# A nanobody against the helix and strand edge of a Rhodoluna protein

A glutamate on the target's C-terminal helix stands out at this site, an acidic side chain among leucines, isoleucines and alanines. An aspartate follows one turn later, and an N-terminal strand and loop lie alongside. The target is a bacterial pleckstrin homology domain-containing protein from Rhodoluna, possibly just one domain of it. All structures and binding outcomes here are computed, not measured.

Target: MAQIELTQTHMLIKLTRGEKIFGLHGDFKIPAALIRGAEVADKDVWKTFGLRLPGTSIPTLLAYGSYLRFGKTGGWTFALWRSNQPAITLTLATSATQRYKRLVISTDNAQALADEINDALVAC

Starting nanobody: EVQLVESGGGLVQAGESLRLSCAASGSSSSPSYWGWYRQPPGKQREGVAAIWLATFIRYAESVKGRFAISKANAKNTVYLQMNSLRPEDTAVYYCKVSYNFVPYWGQGTQVTVSS

Backbone model:
């Protein structure tokens, strides 16, 4: 399973070897300043991913790879999602070196991570 | 194990300042999250200020420019400097720390701001 770790300035998302191969992406190193929100993903979140680029998916069961949505609310999504596990949806700002607006990552600690990130964002 | 000791609360006049402290003990690792929350009388607990990781500092809109959060890693302590206090800042103030996604809460300290 992907491992989500916190350093002093970044969130690291460490993919397994298989996840890198089937998702066609390496690990993520995300500055805390780029994180805009987090929530536990709905079990139907895969329906929102959009156009699939090269990657691996089995409809309703798993989605590994990059997806592109068009329109005003569109942008790039990276999914590392399995239907039988909890997932976190991370909303990100983009930069010159980081194109994804959204990451959807299956993880056992989705609720705890979402809670910590939302507390850190103290936007309300 | 992990224990949080809050201090620095009390009764002050509007416009005055207080500094809250929260000392953490009982863990060999550094927290990923330091936060201050408050619960005004008859209301739900709300976030006030947070340090996430080493550099990400956020404030509730109602306290921006008046409150400052800081930490002293050598003392494993987080501070909340509260300036220009208003009666609506009256609340029980809690600190919260997280060690690798596991949250811990302090017992709370009362801050009362009289007009």

Numbering runs sequentially along each chain, with no antibody scheme. The binder initially meets the target's glutamate, Glu116, with Ser32, Tyr33, Trp52 and Phe101, while binder Tyr37 and Lys96 engage the aspartate, Asp119. Each trial is compared with the working design, the best so far.

## CDR1 against the helix

Trial 1 pairs Ser32Thr with Tyr33Phe and is predicted to be helpful. Threonine keeps serine's hydrogen bond to target Glu116 and, with its extra methyl group, also touches target Leu6. Phenylalanine still rests on target Glu116, Asp119 and Ala120, though it gives up tyrosine's hydrogen bond to the Asp119 backbone. Binder Phe101 also gains a backbone hydrogen bond to Glu116. Neither swap can be credited alone, and both enter the working design.

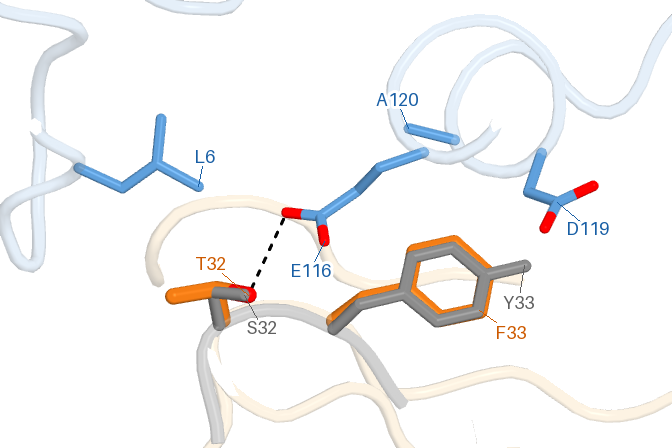
Ser32Thr and Tyr33Phe near target Leu6, Glu116, Asp119 and Ala120, with old side chains gray, new ones orange and target residues blue. In every panel, a dashed line is a polar contact in that particular model; the text counts only contacts that most of the models share.

## CDR2 and CDR3 around target Leu6

Trial 2, Leu53Phe in CDR2, is predicted to be very harmful. The leucine fits against target Leu6, Thr9, His10 and Ala32, whereas the variant yields no reliable model of the complex. A rigid ring may suit this spot poorly.

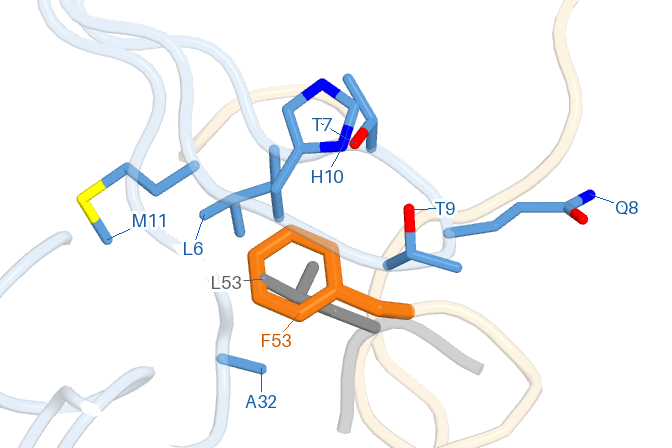
Leu53Phe beside target Leu6 through Met11 and Ala32.

In trial 3, the CDR3 swap Phe101Gly is predicted to be helpful. The ring's contacts with target Leu6, Asn109, Ala112 and Leu113 disappear, but the backbone hydrogen bond to target Glu116 survives. Binder Trp52 meanwhile trades target Met11 and Ala32 for Leu6 and Leu121. Removing the side chain may let the loops settle more comfortably. Gly101 is carried forward.

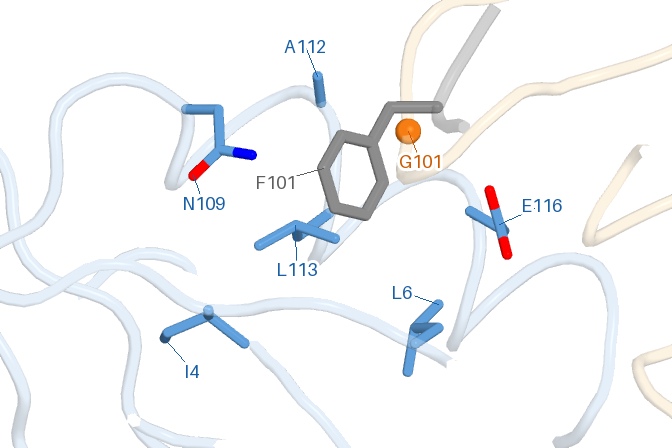
Phe101Gly near target Leu6, Asn109, Ala112, Leu113 and Glu116.

Trial 4 repeats Leu53Phe with Gly101 present, and the prediction is again strongly harmful. Leucine now lies against target Leu6 and Gln8, and with phenylalanine the binder cannot be placed with confidence. The leucine's shifted surroundings seem no more welcoming to a ring.

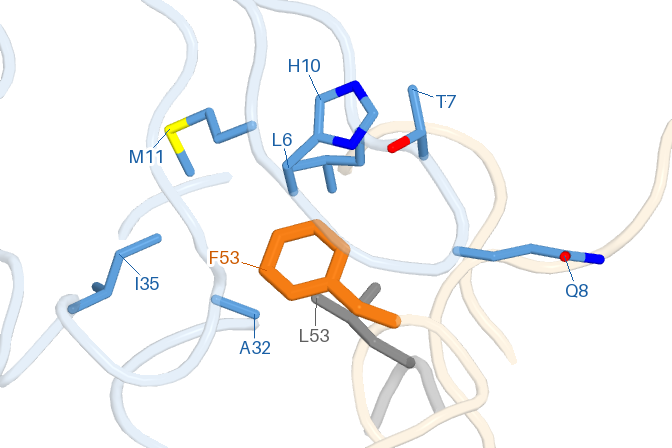
Leu53Phe with target Leu6, Gln8, His10 and Ala32 among the residues drawn.

## The target's N-terminal strand and loop

Trial 5 combines Thr32Met and Asn100Gly, a pair predicted to be very harmful. Binder Thr32 links target Leu6 and Glu116, while binder Asn100 lies along target Glu5 and Leu6 and hydrogen-bonds to the Leu6 backbone. Both polar side chains go, and no dependable complex emerges. Either swap, or both, could be responsible.

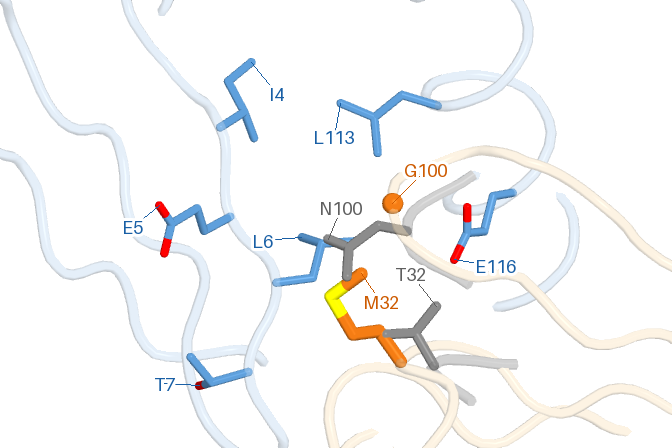
Thr32Met and Asn100Gly near target Glu5, Leu6 and Glu116.

Ser30Arg, the CDR1 swap of trial 6, is predicted to be harmless but brings no clear gain. Serine only grazes target Gln8, and the longer arginine leans against it. Extra contact at this edge appears to count for little, and Ser30 stays.

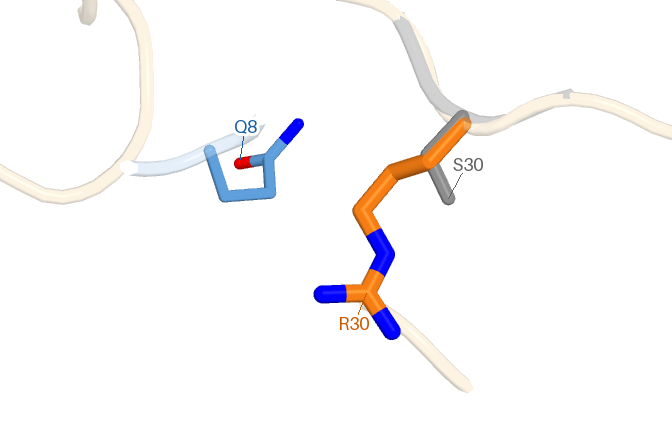
Ser30Arg next to target Gln8.

For trial 7, Leu53Ser, the prediction is severely harmful. Leucine covers target Leu6 and Gln8, and the small, polar serine leaves the binding mode unresolved. Together with the phenylalanine results, this suggests a need for a nonpolar side chain of about leucine's size and shape.

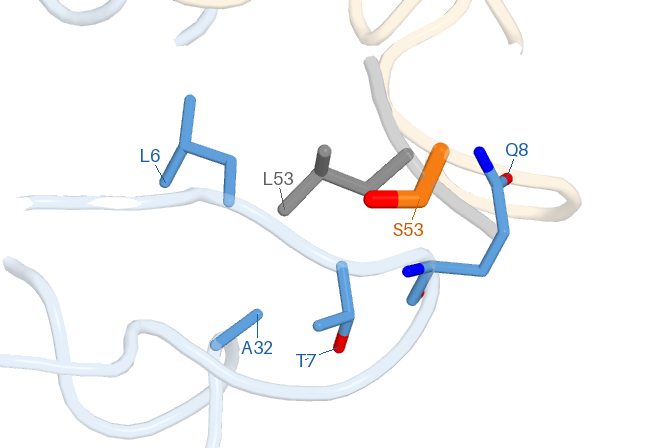
Leu53Ser, laid onto the earlier design's pose, near target Leu6, Thr7, Gln8 and Ala32.

## Along the C-terminal helix

Trial 8 tests Gly101Ile, which is predicted to be very harmful. Isoleucine keeps the backbone hydrogen bond to target Glu116 and adds contacts with target Leu6, Asn109 and Leu113. Elsewhere, binder Trp52 loses target Leu121, Leu53 shifts from target Gln8 to Thr9 and His10, and Arg58 leaves target Cys124. Like phenylalanine, isoleucine touches more than glycine yet fares worse, perhaps because bulk here changes how the whole binder sits.

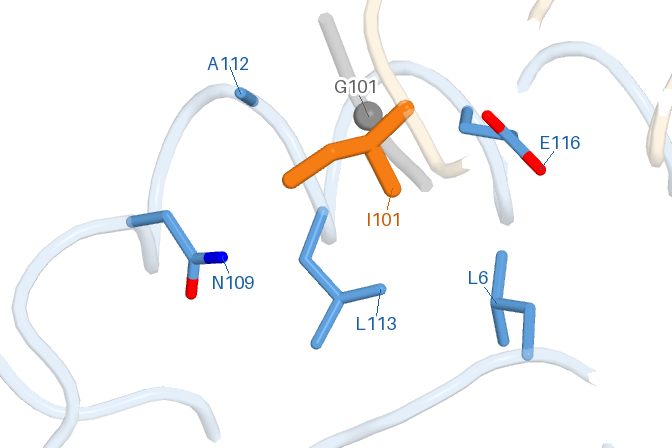
Gly101Ile near target Leu6, Asn109, Ala112, Leu113 and Glu116.

Phe33Lys, in trial 9, is also predicted to be strongly harmful. The ring lies across target Glu116, Asp119 and Ala120, and lysine gives no trustworthy arrangement. A positive charge might seem suited to these acids, but the position probably needs a broad, flat surface against the helix.

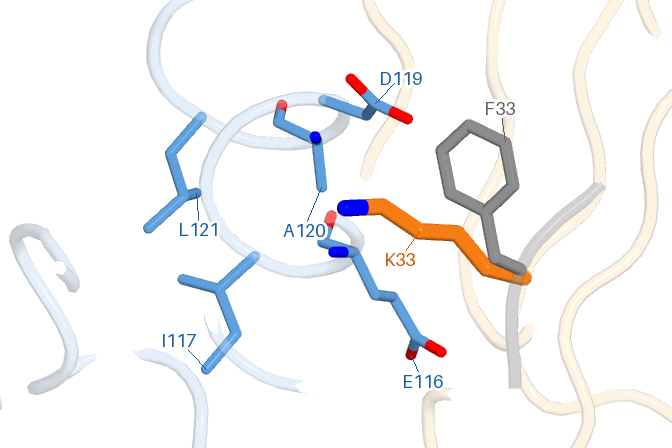
Phe33Lys, laid onto the earlier design's pose, beside target Glu116, Asp119 and Ala120.

Trial 10 makes the swap Trp52Val, with a very harmful predicted effect. Tryptophan spans target Leu6, Ile35, Glu116, Ile117, Ala120 and Leu121, and hydrogen-bonds to Glu116. Valine is hydrophobic too, but it has neither that reach nor a side-chain donor, which likely explains why no convincing complex forms.

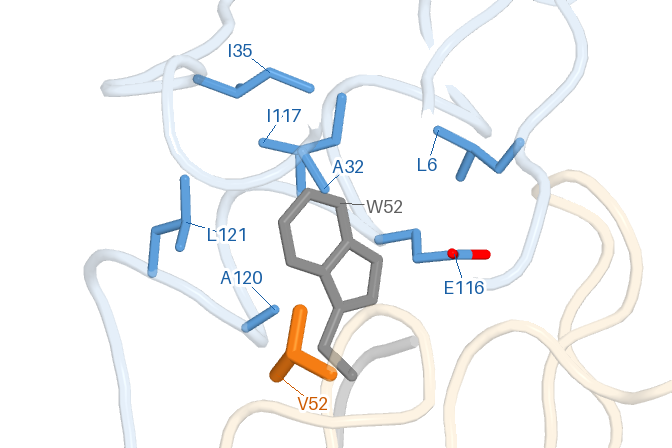
Trp52Val, laid onto the earlier design's pose, among target Leu6, Ile35, Glu116, Ile117, Ala120 and Leu121.

## CDR3 and CDR1 between strand and helix

In trial 11, Asn100Pro is predicted to be highly harmful. Asparagine sits against target Glu5 and Leu6 and bonds to the Leu6 backbone, while the proline variant has no well-defined placement. Proline cannot donate a hydrogen bond and also restricts the loop, and either could matter. Like the earlier pair containing Asn100Gly, it removes an amide suited to a strand edge.

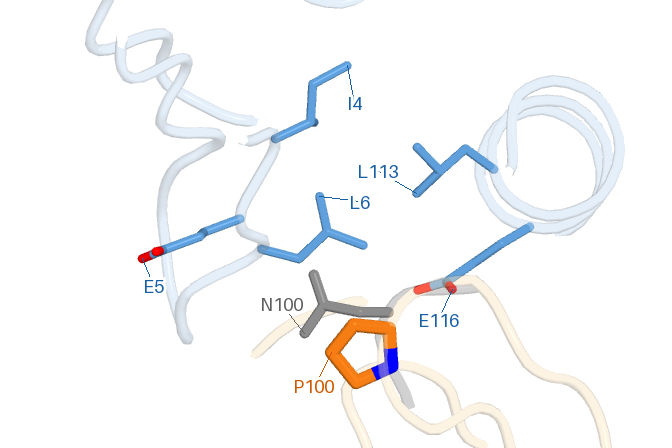
Asn100Pro near target Ile4, Glu5, Leu6, Leu113 and Glu116.

Trial 12, Pro31Ala, is predicted to be harmless, leaving the design about level. Both residues hydrogen-bond to target Gln8 through their backbone, so the side chain plausibly matters little. The working design keeps Pro31.

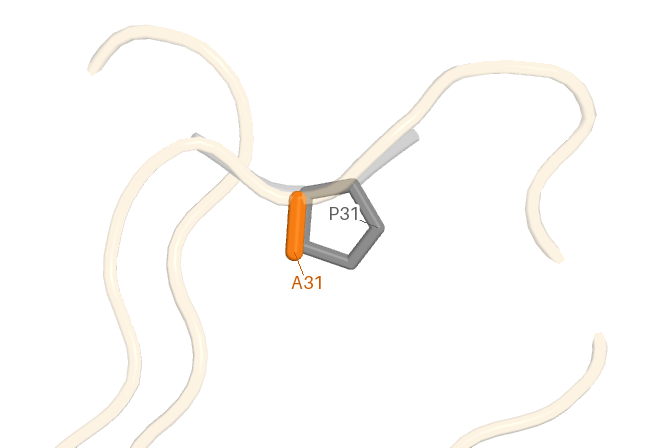
Pro31Ala, with no target residue close enough to be drawn.

Ser98Val follows in trial 13 and is predicted to be very harmful. Serine makes only glancing contact with target Glu116, yet the valine variant cannot be modelled confidently on the target. The contacts do not explain so large an effect, though a branched side chain might crowd the glutamate or disturb CDR3.

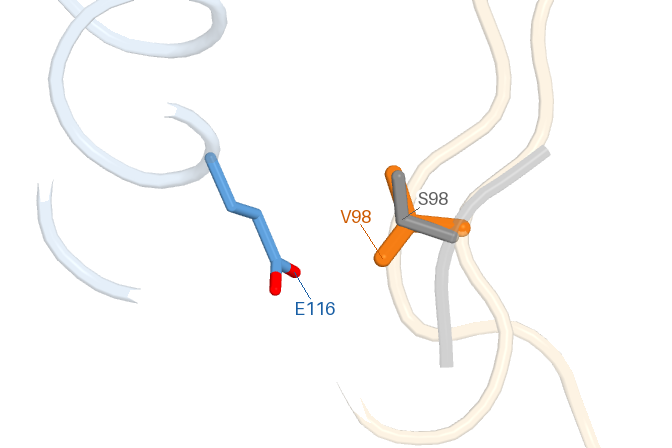
Ser98Val next to target Glu116.

## The helix face and the target's tail

Trial 14 joins Phe33Ser to Arg58Tyr, and together they are predicted to be severely harmful. Binder Phe33 covers the helix, while Arg58 in CDR2 hydrogen-bonds to the backbone of target Leu121 and Val122 and touches Leu121 and Cys124. Arginine suits the free carbonyls at a helix's end. With both residues replaced, the model offers no credible complex, and their shares in the loss cannot be separated.

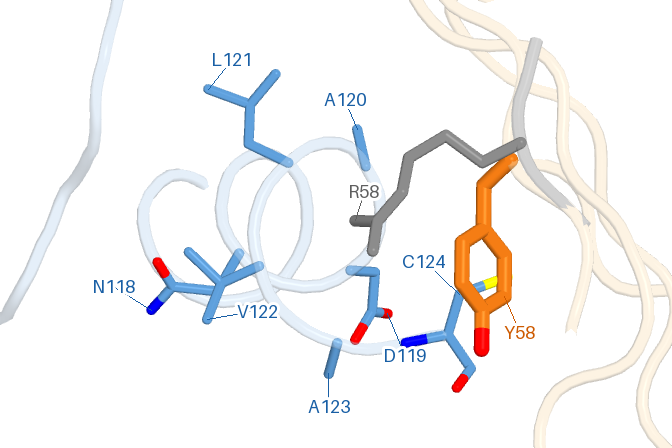
Arg58Tyr, laid onto the earlier design's pose, beside target Asn118 through Cys124.

With Phe33Pro alone, trial 15 is predicted to be very harmful. The ring's cover over target Glu116, Asp119 and Ala120 is removed, and the binder's position becomes uncertain. Proline may distort the backbone as well, but it shares with lysine and serine the lack of an aromatic face.

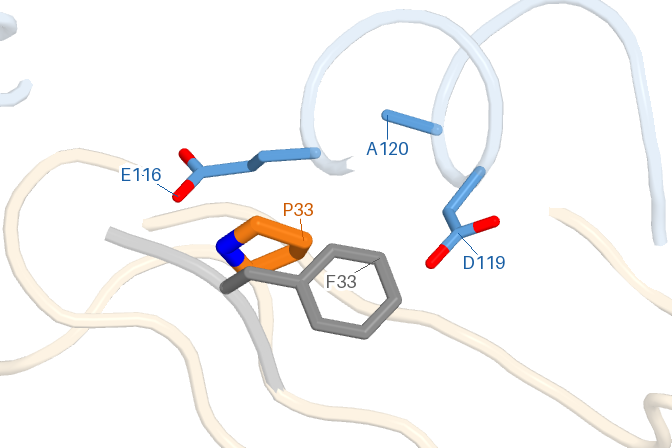
Phe33Pro, laid onto the earlier design's pose, near target Glu116, Asp119 and Ala120.

Trial 16 combines Phe33Gly with Arg58Lys, and the predicted effect is strongly harmful. Glycine has no side chain to cover the helix, and lysine keeps the charge but lacks the forked head with which arginine can bond to target Leu121 and Val122. No reliable complex results. Since losing Phe33 is costly by itself, this says little about position 58.

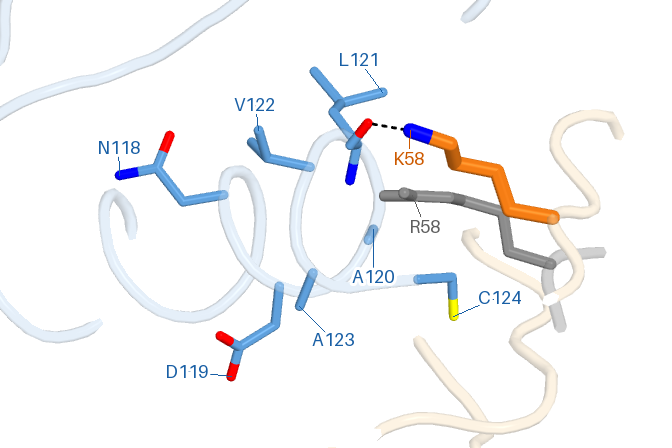
Arg58Lys beside target Asn118 through Cys124.

In trial 17, the CDR2 swap Ala50His is predicted to be helpful. Alanine has no steady contact with the target, whereas histidine reaches target Ala120, resting against it and hydrogen-bonding to its backbone. Binder Tyr37 loses its hydrogen bond to target Asp119, and Arg58 its contact with target Cys124. Filling the gap with a polar ring apparently outweighs those losses, and His50 is kept.

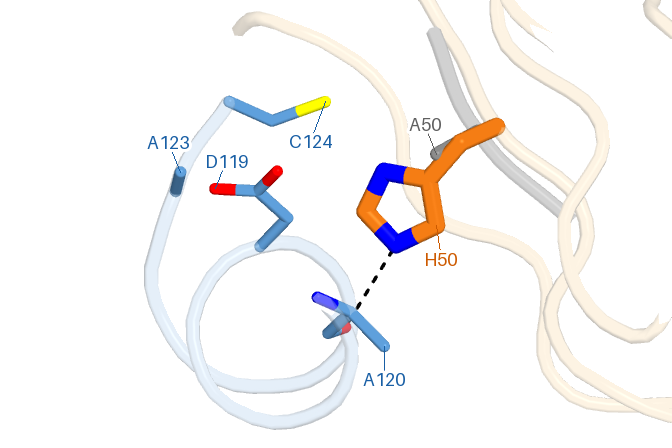
Ala50His near target Asp119, Ala120, Ala123 and Cys124.

## What this target wants from a binder

The best design carries Ser32Thr, Tyr33Phe, Ala50His and Phe101Gly. It is predicted to bind far better than the start, with a confidently modelled interface.

Final nanobody: EVQLVESGGGLVQAGESLRLSCAASGSSSSPTFWGWYRQPPGKQREGVAHIWLATFIRYAESVKGRFAISKANAKNTVYLQMNSLRPEDTAVYYCKVSYNGVPYWGQGTQVTVSS

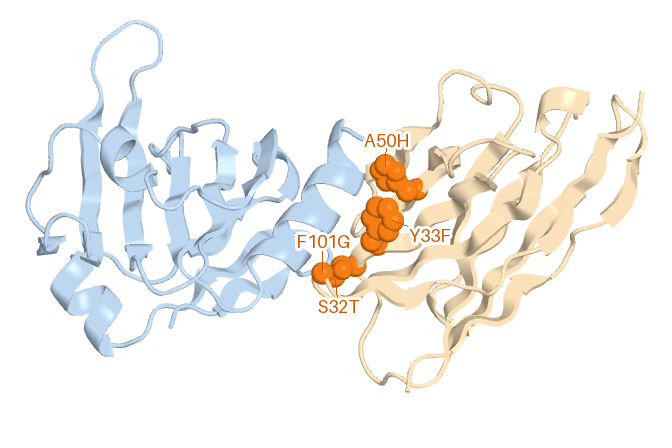
The whole final complex, with the target pale blue, the binder pale orange and the side chains that differ from the start as orange spheres.

The predictions favor surrounding target Glu116 with hydrogen bonds, supplied here by binder Thr32, Trp52 and the Gly101 backbone. They also favor aromatic cover for the helix: Phe33 on its face, and Trp52 across the hydrophobic patch reaching to target Leu6. Toward the helix's end, binder His50 and Arg58 bond to the target backbone and Lys96 forms a salt bridge with target Asp119, though Arg58 is never tested alone and Lys96 is never varied.

Along the target's N-terminal segment, the predictions favor asparagine at binder position 100 for the Leu6 backbone, and leucine at 53 beside Gln8. Binder positions 30 and 31 tolerate the swaps tried.

The changes to avoid, by these predictions, are losing the aromatic ring at 33 or 52, phenylalanine or serine at 53, proline at 100, valine at 98 and bulk at 101. Added contact seems to pay only where it leaves the rest of the binder well seated.